Side-chain substitutions in a minibinder for MraZ

The target is the transcriptional regulator MraZ from Lactobacillus helveticus.

Target sequence: MFMGEYHHNLDNKGRLIIPAKLRDQIENKMVFTRGMEGCIFGYSMEEWQKIEAKLAKLPLTKRNTRKFMRLFYSGAMESEFDKQGRVNFTSTLKAHAGLIKECVIIGVSDRIEIWAKERWDSFEEEANEDYDDIAENLDDIEL

Starting binder sequence: SSEELSEEEKLIRFAFEVIEHLDDVDTGAELARLMERAAERQGLDLSEFSFLESMLATAREEAKEEQ

Folding the sequences together gives this model.
């Protein structure tokens, strides 16, 4: 189970360390995809295989299954970590997520997410505003 | 309106919504409904994507055999 928030920079060759606490839960490999809202999603091979198994059971032709897989996995990459625990994302994934230097890596239970720090900070600011609104409504209930 | 998602973002969100709810799907009817709801929520016209239309047709045919 992936948890936590970690801050790392791309190195001079554009590689990113994936924190050992996240890597220790899995074999030395992940699948990375374009994520919603302009980040990168990372899945363990185990979780990726569960997704593929669900899709294979759908009442679909093999052609439709391949097209849906391409829709879902467009720009995806399978990557092993190097000896220092780094990944060099494709230019497509870096462009999708806007990765330049400062990155935030988070664990979200069944996946990790990689964000450009500027985008993550903007997301947190918006989420905090939404949370404050929710908290005000909950206070009205009085528990 | 003032901000619209790209067609790529809509398709990505559609795909993840379908996958997120696959554990709740046991029948072709449930798959067809999931796809229709996900497309509506993302503002996708399924008829513009022949492979999505074919997927939906396949799920509906499976629903008839399950009844």
């Amino acid at each position: 189970m992936f948890m936590g928030e970690y801050h790392h920079n791309l190195d001079n060759k554009g590689r990113l360390i994936i924190p050992a606490k996240l890597r220790d839960q899995i074999e030395n490999k992940m699948v990375f995809t374009r994520g919603m809202e302009g980040c990168i999603f990372g899945y363990s091979m185990e979780e990726w295989q569960k997704i593929e198994a669900k899709l294979a059971k759908l009442p679909l032709t093999k052609r439709n299954t391949r097209k849906f897989m391409r829709l879902f996995y467009s720009g995806a990459m399978e990557s092993e970590f190097d000896k220092q625990g780094r990944v060099n994302f494709t230019s497509t994934l870096k462009a999708h997520a806007g990765l330049i230097k400062e990155c935030v890596i988070i664990g979200v239970s069944d996946r990790i997410e990689i964000w450009a720090k500027e985008r993550w900070d903007s997301f947190e600011e918006e989420a905090n505003e939404d949370y404050d609104d929710i908290a005000e409504n909950l206070d009205d209930i009085e528990l | 309106s003032s901000e619209e998602l790209s067609e790529e973002e809509k398709l990505i969100r559609f795909a993840f919504e379908v996958i997120e709810h696959l554990d709740d799907v046991d029948t072709g009817a449930e798959l067809a409904r999931l796809m229709e709801r996900a497309a509506e929520r993302q503002g996708l016209d399924l008829s513009e994507f022949s492979f999505l239309e074919s997927m939906l047709a396949t799920a509906r045919e499976e629903a008839k055999e399950e009844q």

All structures and binding outcomes described here are computed predictions, not measurements.

Trial 1. If the binder is given A15I/F16W/E17A/L22I, it is predicted to bind the target better. In the binder's first helix, F16 lies against target M36, F41 and F72. The larger W16 keeps these partners, reaches target T33, Y43 and I51, and hydrogen-bonds to the backbone of target R34, which a phenylalanine ring cannot do. Binder I15 adds target F72 to alanine's contacts with F68 and L71, binder I22 adds target K57, and position 17 stays off the interface. Fuller packing plausibly explains the gain, though no substitution is tested alone. This variant becomes the parent sequence, the best design so far, on which further trials are built.

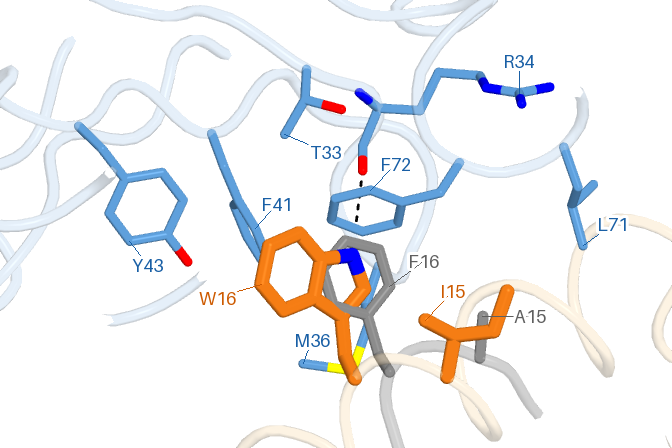
Binder F16W and A15I beside target R34, M36, F41, Y43, L71 and F72, with old side chains gray, new ones orange and target residues blue. Each close-up shows one of several predicted models, with close polar atoms joined by dashes; only those that persist from model to model count as bonds in the text.

Trial 2. The D24E variant is expected to bind the target about as well as the parent sequence. Neither acidic side chain has a lasting contact with the target. A few contacts come and go elsewhere without a net effect, and the substitution is not kept.

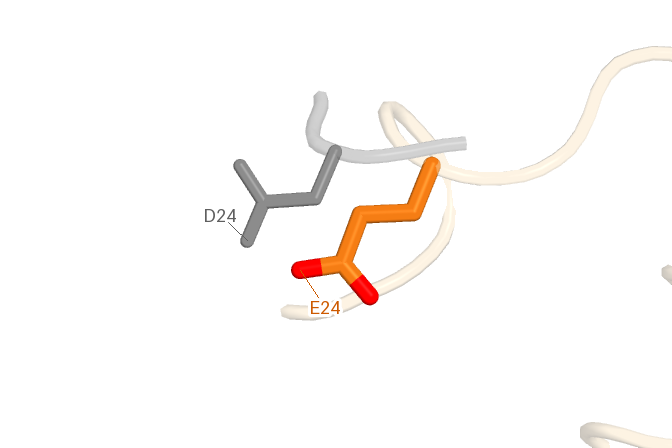
Binder D24E, with no target residue near enough to show.

Trial 3. The pair I15V/D23Y is predicted to match the parent sequence. The smaller V15 retains target L71 and F72 but loses F68. Binder Y23 trades aspartate's salt bridge with target K57 for hydrogen bonds to the backbone of target K50 and I51. The binder shifts, and its V18 and I19 take up contact with target F68, so gains and losses may cancel. The parent sequence stands.

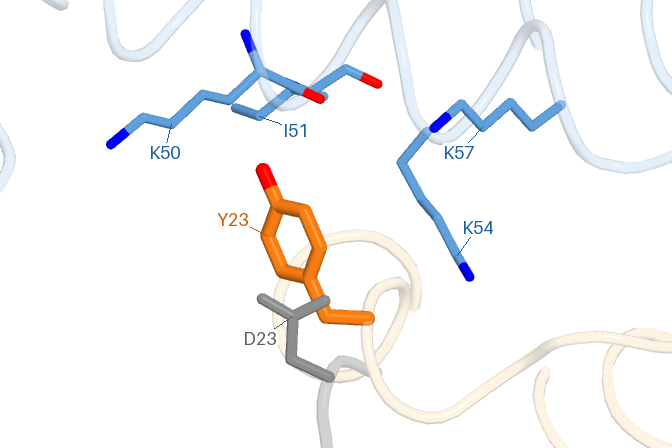
Binder D23Y beside target K50, I51, K54 and K57.

Trial 4. Under S1D/E9D/I15E/L31W, predicted binding is worse. Binder E15 gives up target F68 and F72 and forms a salt bridge with target R34, while binder E8 loses its own bridge to that arginine. The binder sits differently, with position 31 moving from target P59 to N64 and F68. Binder D9 preserves the hydrogen bond to the backbone of target E37, and binder D1 has no stable partner. A charge facing a hydrophobic patch is a reasonable suspect, but it is not isolated. The set is dropped.

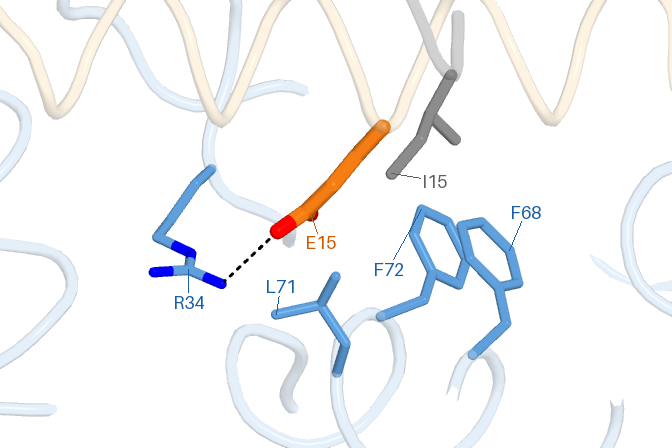
Binder I15E beside target R34, F68, L71 and F72.

Trial 5. Carrying V25A/Q42N, the binder is predicted to bind more strongly than the parent sequence. Position 25 lies in a binder loop and position 42 in the second helix, and neither engages the target before or after. The contacts do not explain the gain. Both substitutions are carried forward.

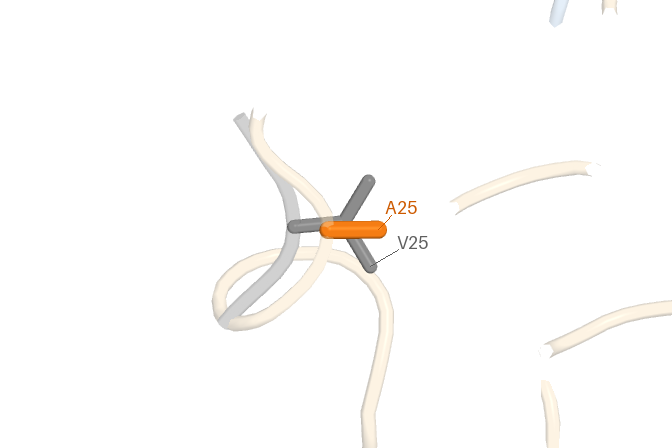
Binder V25A, with no target residue within drawing range.

Trial 6. According to the prediction, the E62F variant binds the target better than the parent sequence. In the binder's third helix, E62 only grazes target P59, whereas F62 rests against it. Binder A59 also gains that proline, and binder M55 regains target F68. An exposed proline ring offers a nonpolar face that suits an aromatic side chain, which likely accounts for the benefit. F62 joins the parent sequence.

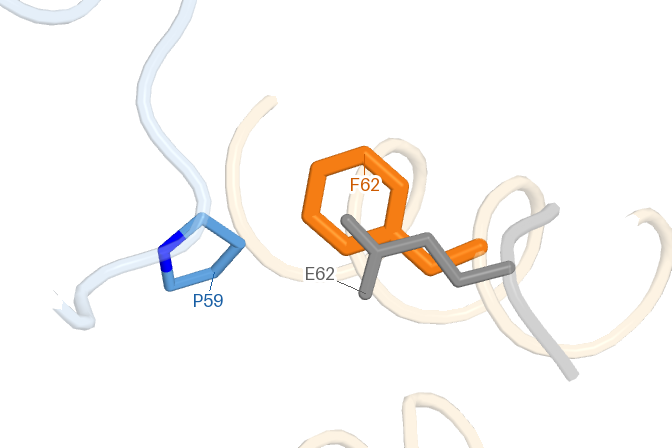
Binder E62F beside target P59.

Trial 7. If the binder is given F51D, it is expected to bind far worse. Binder F51, in the third helix, spans target N64, K67, F68 and L71, but D51 reaches only K67. The loss probably comes from uncovering the target's hydrophobic F68 and L71 and placing a charge near them. F51 stays.

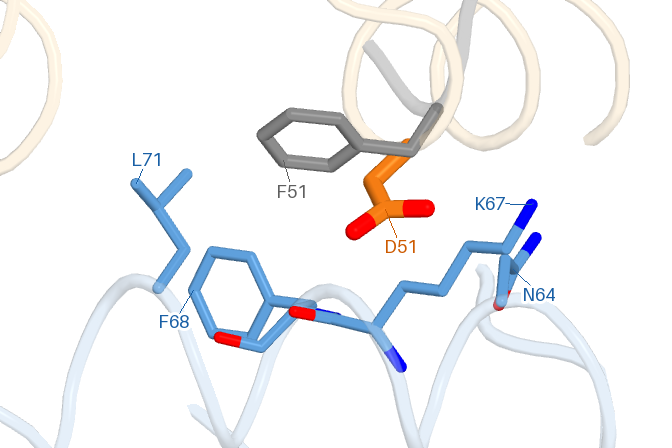
Binder F51D beside target N64, K67, F68 and L71.

Trial 8. The E20K variant is predicted to bind about as well as the parent sequence. Glutamate and lysine alike only brush target K54 from the binder's first helix, which may be why reversing the charge matters so little. The parent sequence is unchanged.

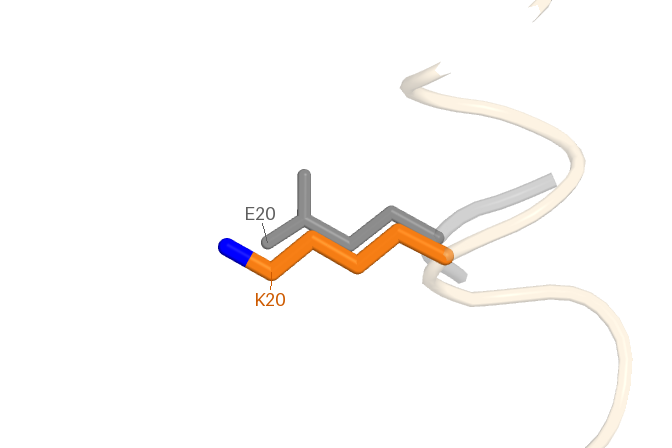
Binder E20K, with no target residue drawn.

Trial 9. The set E9I/R13Y/I15T/L31E is predicted to fall far short of the parent sequence. In the parent, binder E9 hydrogen-bonds to the backbone of target E37, R13 lies against target M36, I15 against target L71 and F72, and L31 against target P59. The variant cannot be placed reliably, so its contacts are unknown. Removing a hydrogen-bonding group while making two nonpolar positions more polar may be too much disruption. None of the set is kept.

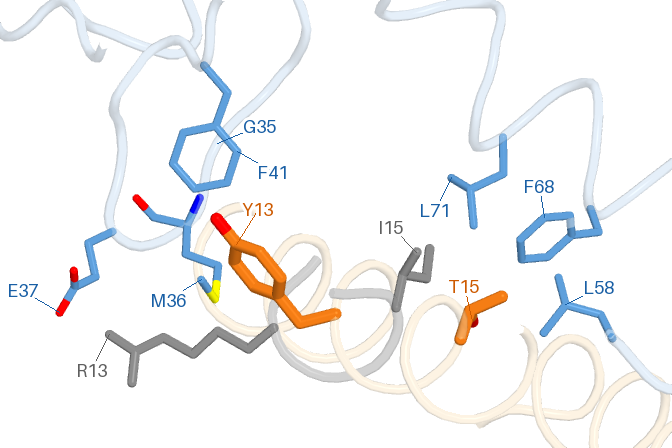
Binder I15T and R13Y, overlaid on the parent's pose, near target M36, E37, F68 and L71.

Trial 10. Under E9A/I15H, binding is expected to be far worse. Again no reliable arrangement of the complex emerges. Alanine cannot replace binder E9's side-chain hydrogen bond to target E37, and histidine is a more polar neighbour than isoleucine for target L71 and F72. Either or both could be responsible, and the pair is discarded.

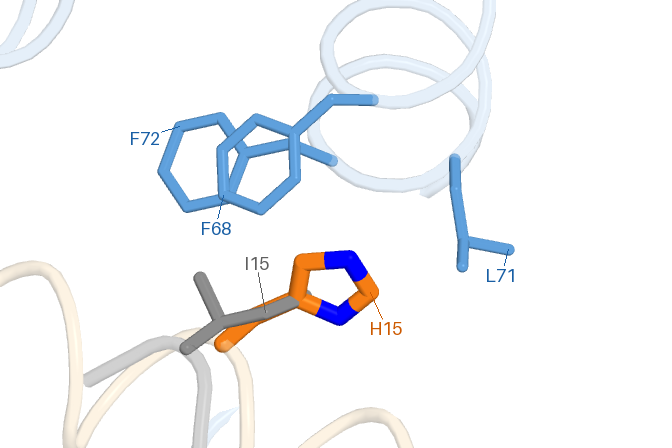
Binder I15H beside target F68, L71 and F72.

Trial 11. Carrying E20K/F51D, the binder is predicted to be far weaker than the parent sequence. Binder K20 has no lasting contact. Binder D51 now forms a salt bridge with target K67 but again lacks the ring's contacts with target N64, F68 and L71. Trials 7 and 8 point to F51D as the cause, and the salt bridge apparently cannot repay the lost packing. The parent sequence remains.

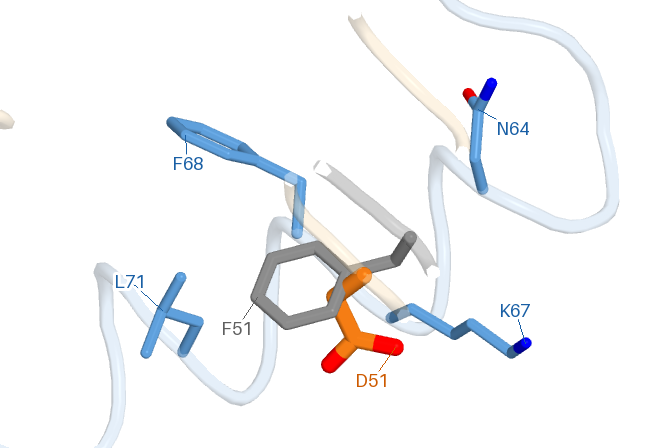
Binder F51D with target N64, K67, F68 and L71 around it.

Trial 12. According to the prediction, the W16L/T58S variant binds far worse than the parent sequence. Its position on the target is uncertain, so we must reason from the old contacts. Leucine is probably too small to fill binder W16's place among target T33, M36, F41, Y43, I51 and F72, and its side chain cannot hydrogen-bond to target R34. Serine also removes a methyl group from binder T58, which meets target P59. W16L is the likelier cause, though it is not tested alone. Neither is retained.

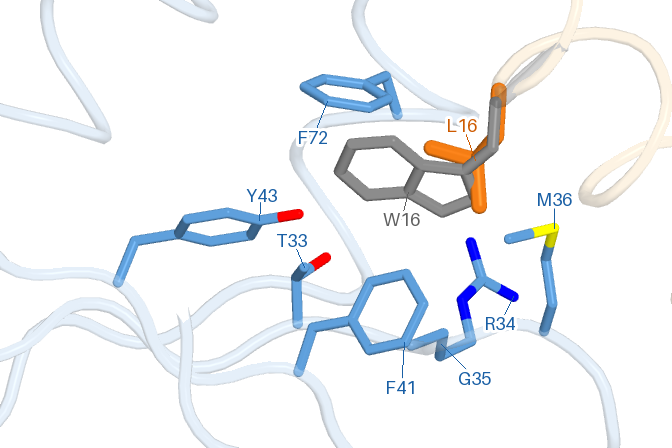
Binder W16L, overlaid on the parent's pose, among target T33, R34, M36, F41, Y43 and F72.

Trial 13. If the binder is given S1A/I12V/L31V/M35F, it is expected to bind much worse. Binder V12 keeps target R34 and M36 and adds G35, and binder V31 still meets target P59. Binder position 35 loses a faint contact with that proline, while A1 gains one with target E126. These small differences do not explain so large a drop. Shorter side chains may fit more loosely, or F35 may disturb the binder's own core. The set is dropped.

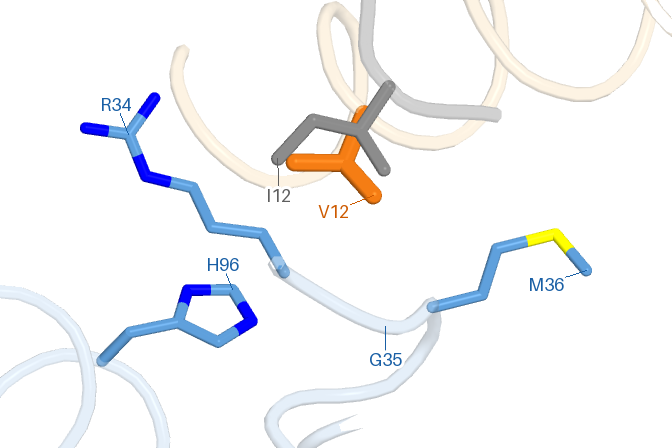
Binder I12V beside target R34, G35, M36 and H96.

Trial 14. The D24E variant, made from the current parent sequence, is predicted to bind worse. Position 24 still has no stable target partner, but binder W16 loses target I51, I19 loses target L55, and I22 exchanges target K57 for L55. New contacts also appear with target L60 and N64. The effect seems indirect, and comparison with trial 2 suggests that it depends on the surrounding sequence. D24 stays.

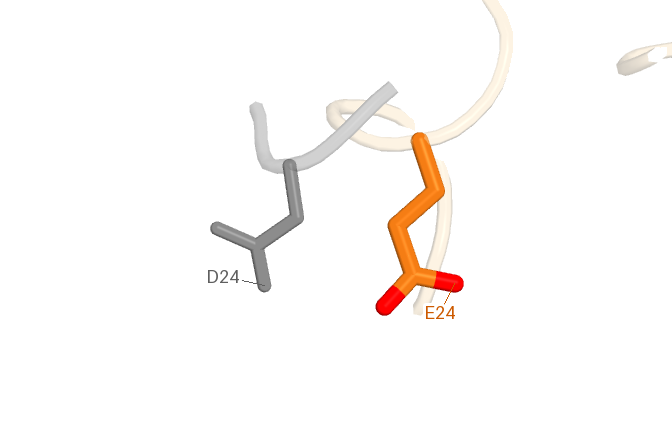
Binder D24E, with no target residue close enough to appear.

Trial 15. R37T is predicted to match the parent sequence. Neither arginine nor threonine engages the target from this position in the binder's second helix, which fits the lack of effect. It is not carried forward.

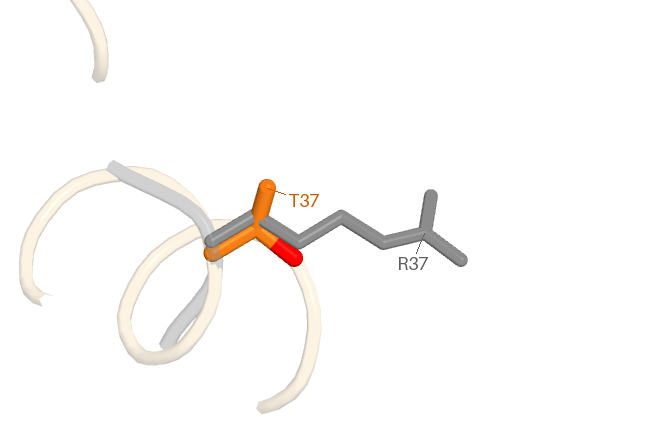
Binder R37T, with no target residue nearby to draw.

Trial 16. Under W16R/A17E/I19V/F62E, modelled binding is far worse, and the variant has no trustworthy placement. Arginine brings a charge to binder W16's largely hydrophobic site. Valine shortens binder I19, which lies against target I51, L55 and F72, and F62E undoes the gain at target P59. Binder A17 has no contact to lose. Several losses may add together, and the parent sequence is retained.

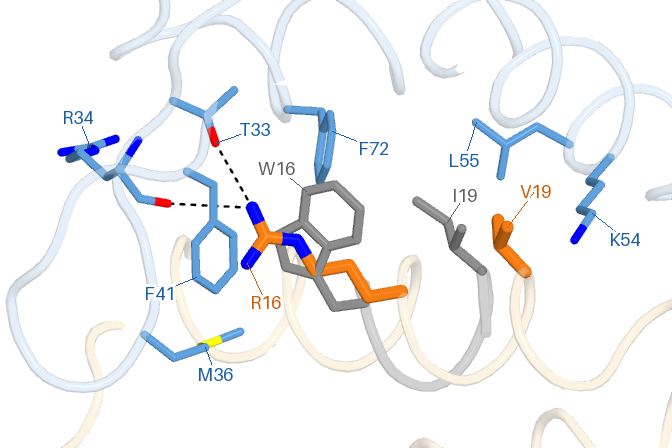
Binder W16R and I19V near target R34, M36, F41, K54, L55 and F72.

Trial 17. Carrying L31M, the binder is expected to bind no differently from the parent sequence. Both side chains reach target P59 from the second helix, so one medium-sized nonpolar residue seems to serve as well as the other. L31 remains.

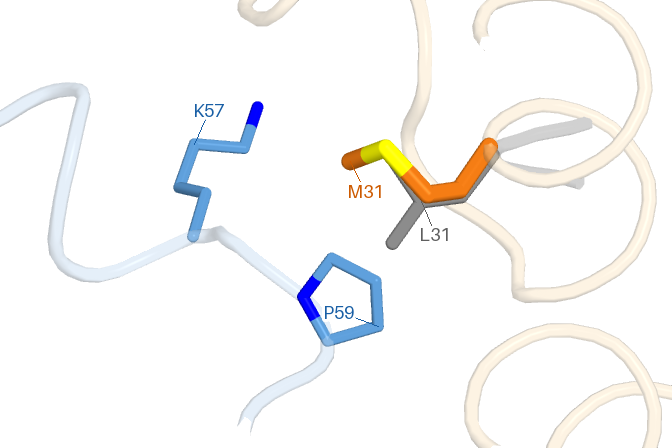
Binder L31M beside target K57 and P59.

Trial 18. According to the prediction, the S2V/I15Y/E20K/D24E variant binds better than the parent sequence. By now binder I15 contacts only target L71 and F72, and Y15 covers target F68 as well. Binder V2, K20 and E24 have no lasting contacts, and binder I19 loses target I51. Since E20K alone is neutral and D24E alone is neutral or harmful, tyrosine's broad ring is the likeliest source of the gain, although it is not isolated. All four substitutions enter the parent sequence.

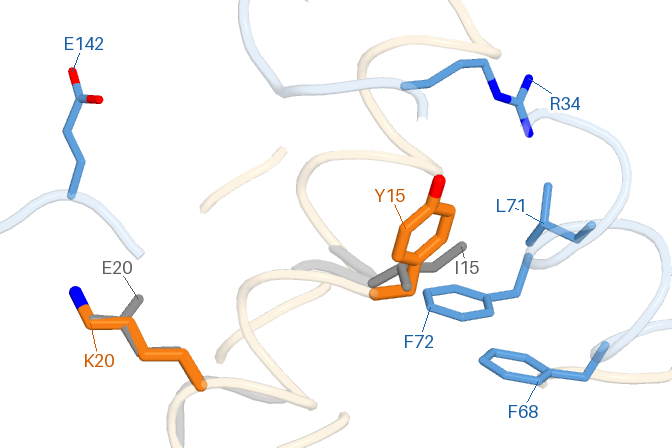
Binder I15Y and E20K with target R34, F68, L71, F72 and E142.

Trial 19. If the binder is given I12V/K20M/A38R/M55L, it is predicted to bind far worse. Binder M55 stretches across target L58, P59, L60, N64 and F68, whereas the branched L55 keeps only N64 and F68. Binder M35 and A59 also lose target P59. Additions elsewhere do not compensate, including binder V12 against target G35, M20 against target M36, and R38 grazing target E142 and L143. A looser hold on the target's P59 loop is a plausible cause, but I12V, shared with trial 13, may contribute. The set is not kept.

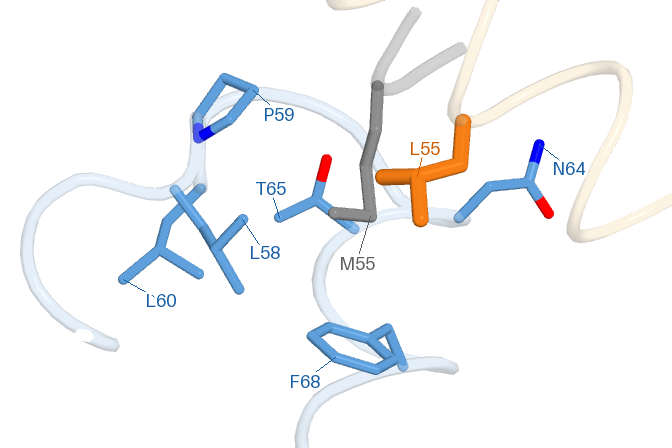
Binder M55L beside target L58, P59, L60, N64, T65 and F68.

The best design overall comes from trial 18 and differs from the start by S2V/A15Y/F16W/E17A/E20K/L22I/D24E/V25A/Q42N/E62F. It is predicted to bind far better than the starting design, and its interface is modelled with confidence.

Final binder sequence: SVEELSEEEKLIRFYWAVIKHIDEADTGAELARLMERAAERNGLDLSEFSFLESMLATAREFAKEEQ

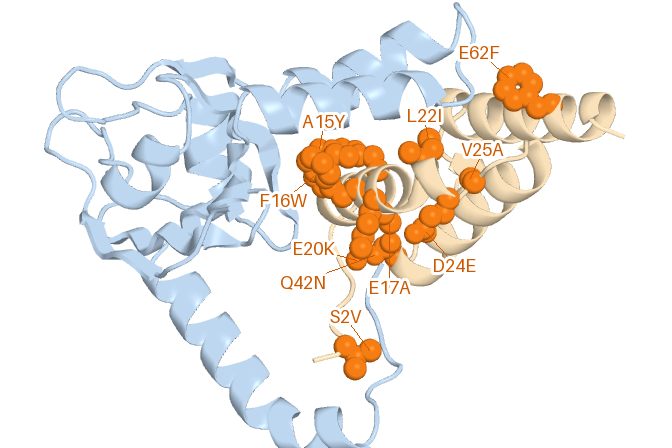
The whole final complex, with the target pale blue, the binder pale orange and side chains that differ from the start as orange spheres.

Against MraZ, the predictions favor broad hydrophobic coverage from the binder's first and third helices. Binder position 16 suits tryptophan, which fills the site around target M36, F41, Y43 and F72 and hydrogen-bonds to the backbone of target R34. Position 15 needs a nonpolar surface for target F68, L71 and F72: isoleucine and valine both serve, and the best design has tyrosine. Binder F51 covers target F68 and L71 from the third helix, while binder I19 and I22 extend the packing to target L55 and L58. The target's P59 loop favors nonpolar partners, with methionine at binder position 55, phenylalanine at 62, and leucine or methionine at 31. Around this core, the best design pairs binder E8 with target R34, binder E9 and R13 with target E37, and binder D23 with target K54 and K57, although D23 appears replaceable.

The predictions argue most clearly against exchanging binder F51 for aspartate, even when a salt bridge results. They also disfavor variants that replace W16 or carry I12V or M55L, though these substitutions always come with others. Variants with glutamate, threonine or histidine at position 15 fare poorly too, but each also changes binder E9, so the cautious choice is to keep E9 and avoid all three. Positions away from the interface can be tolerant, yet the predicted effects of D24E and V25A/Q42N show that they still need checking.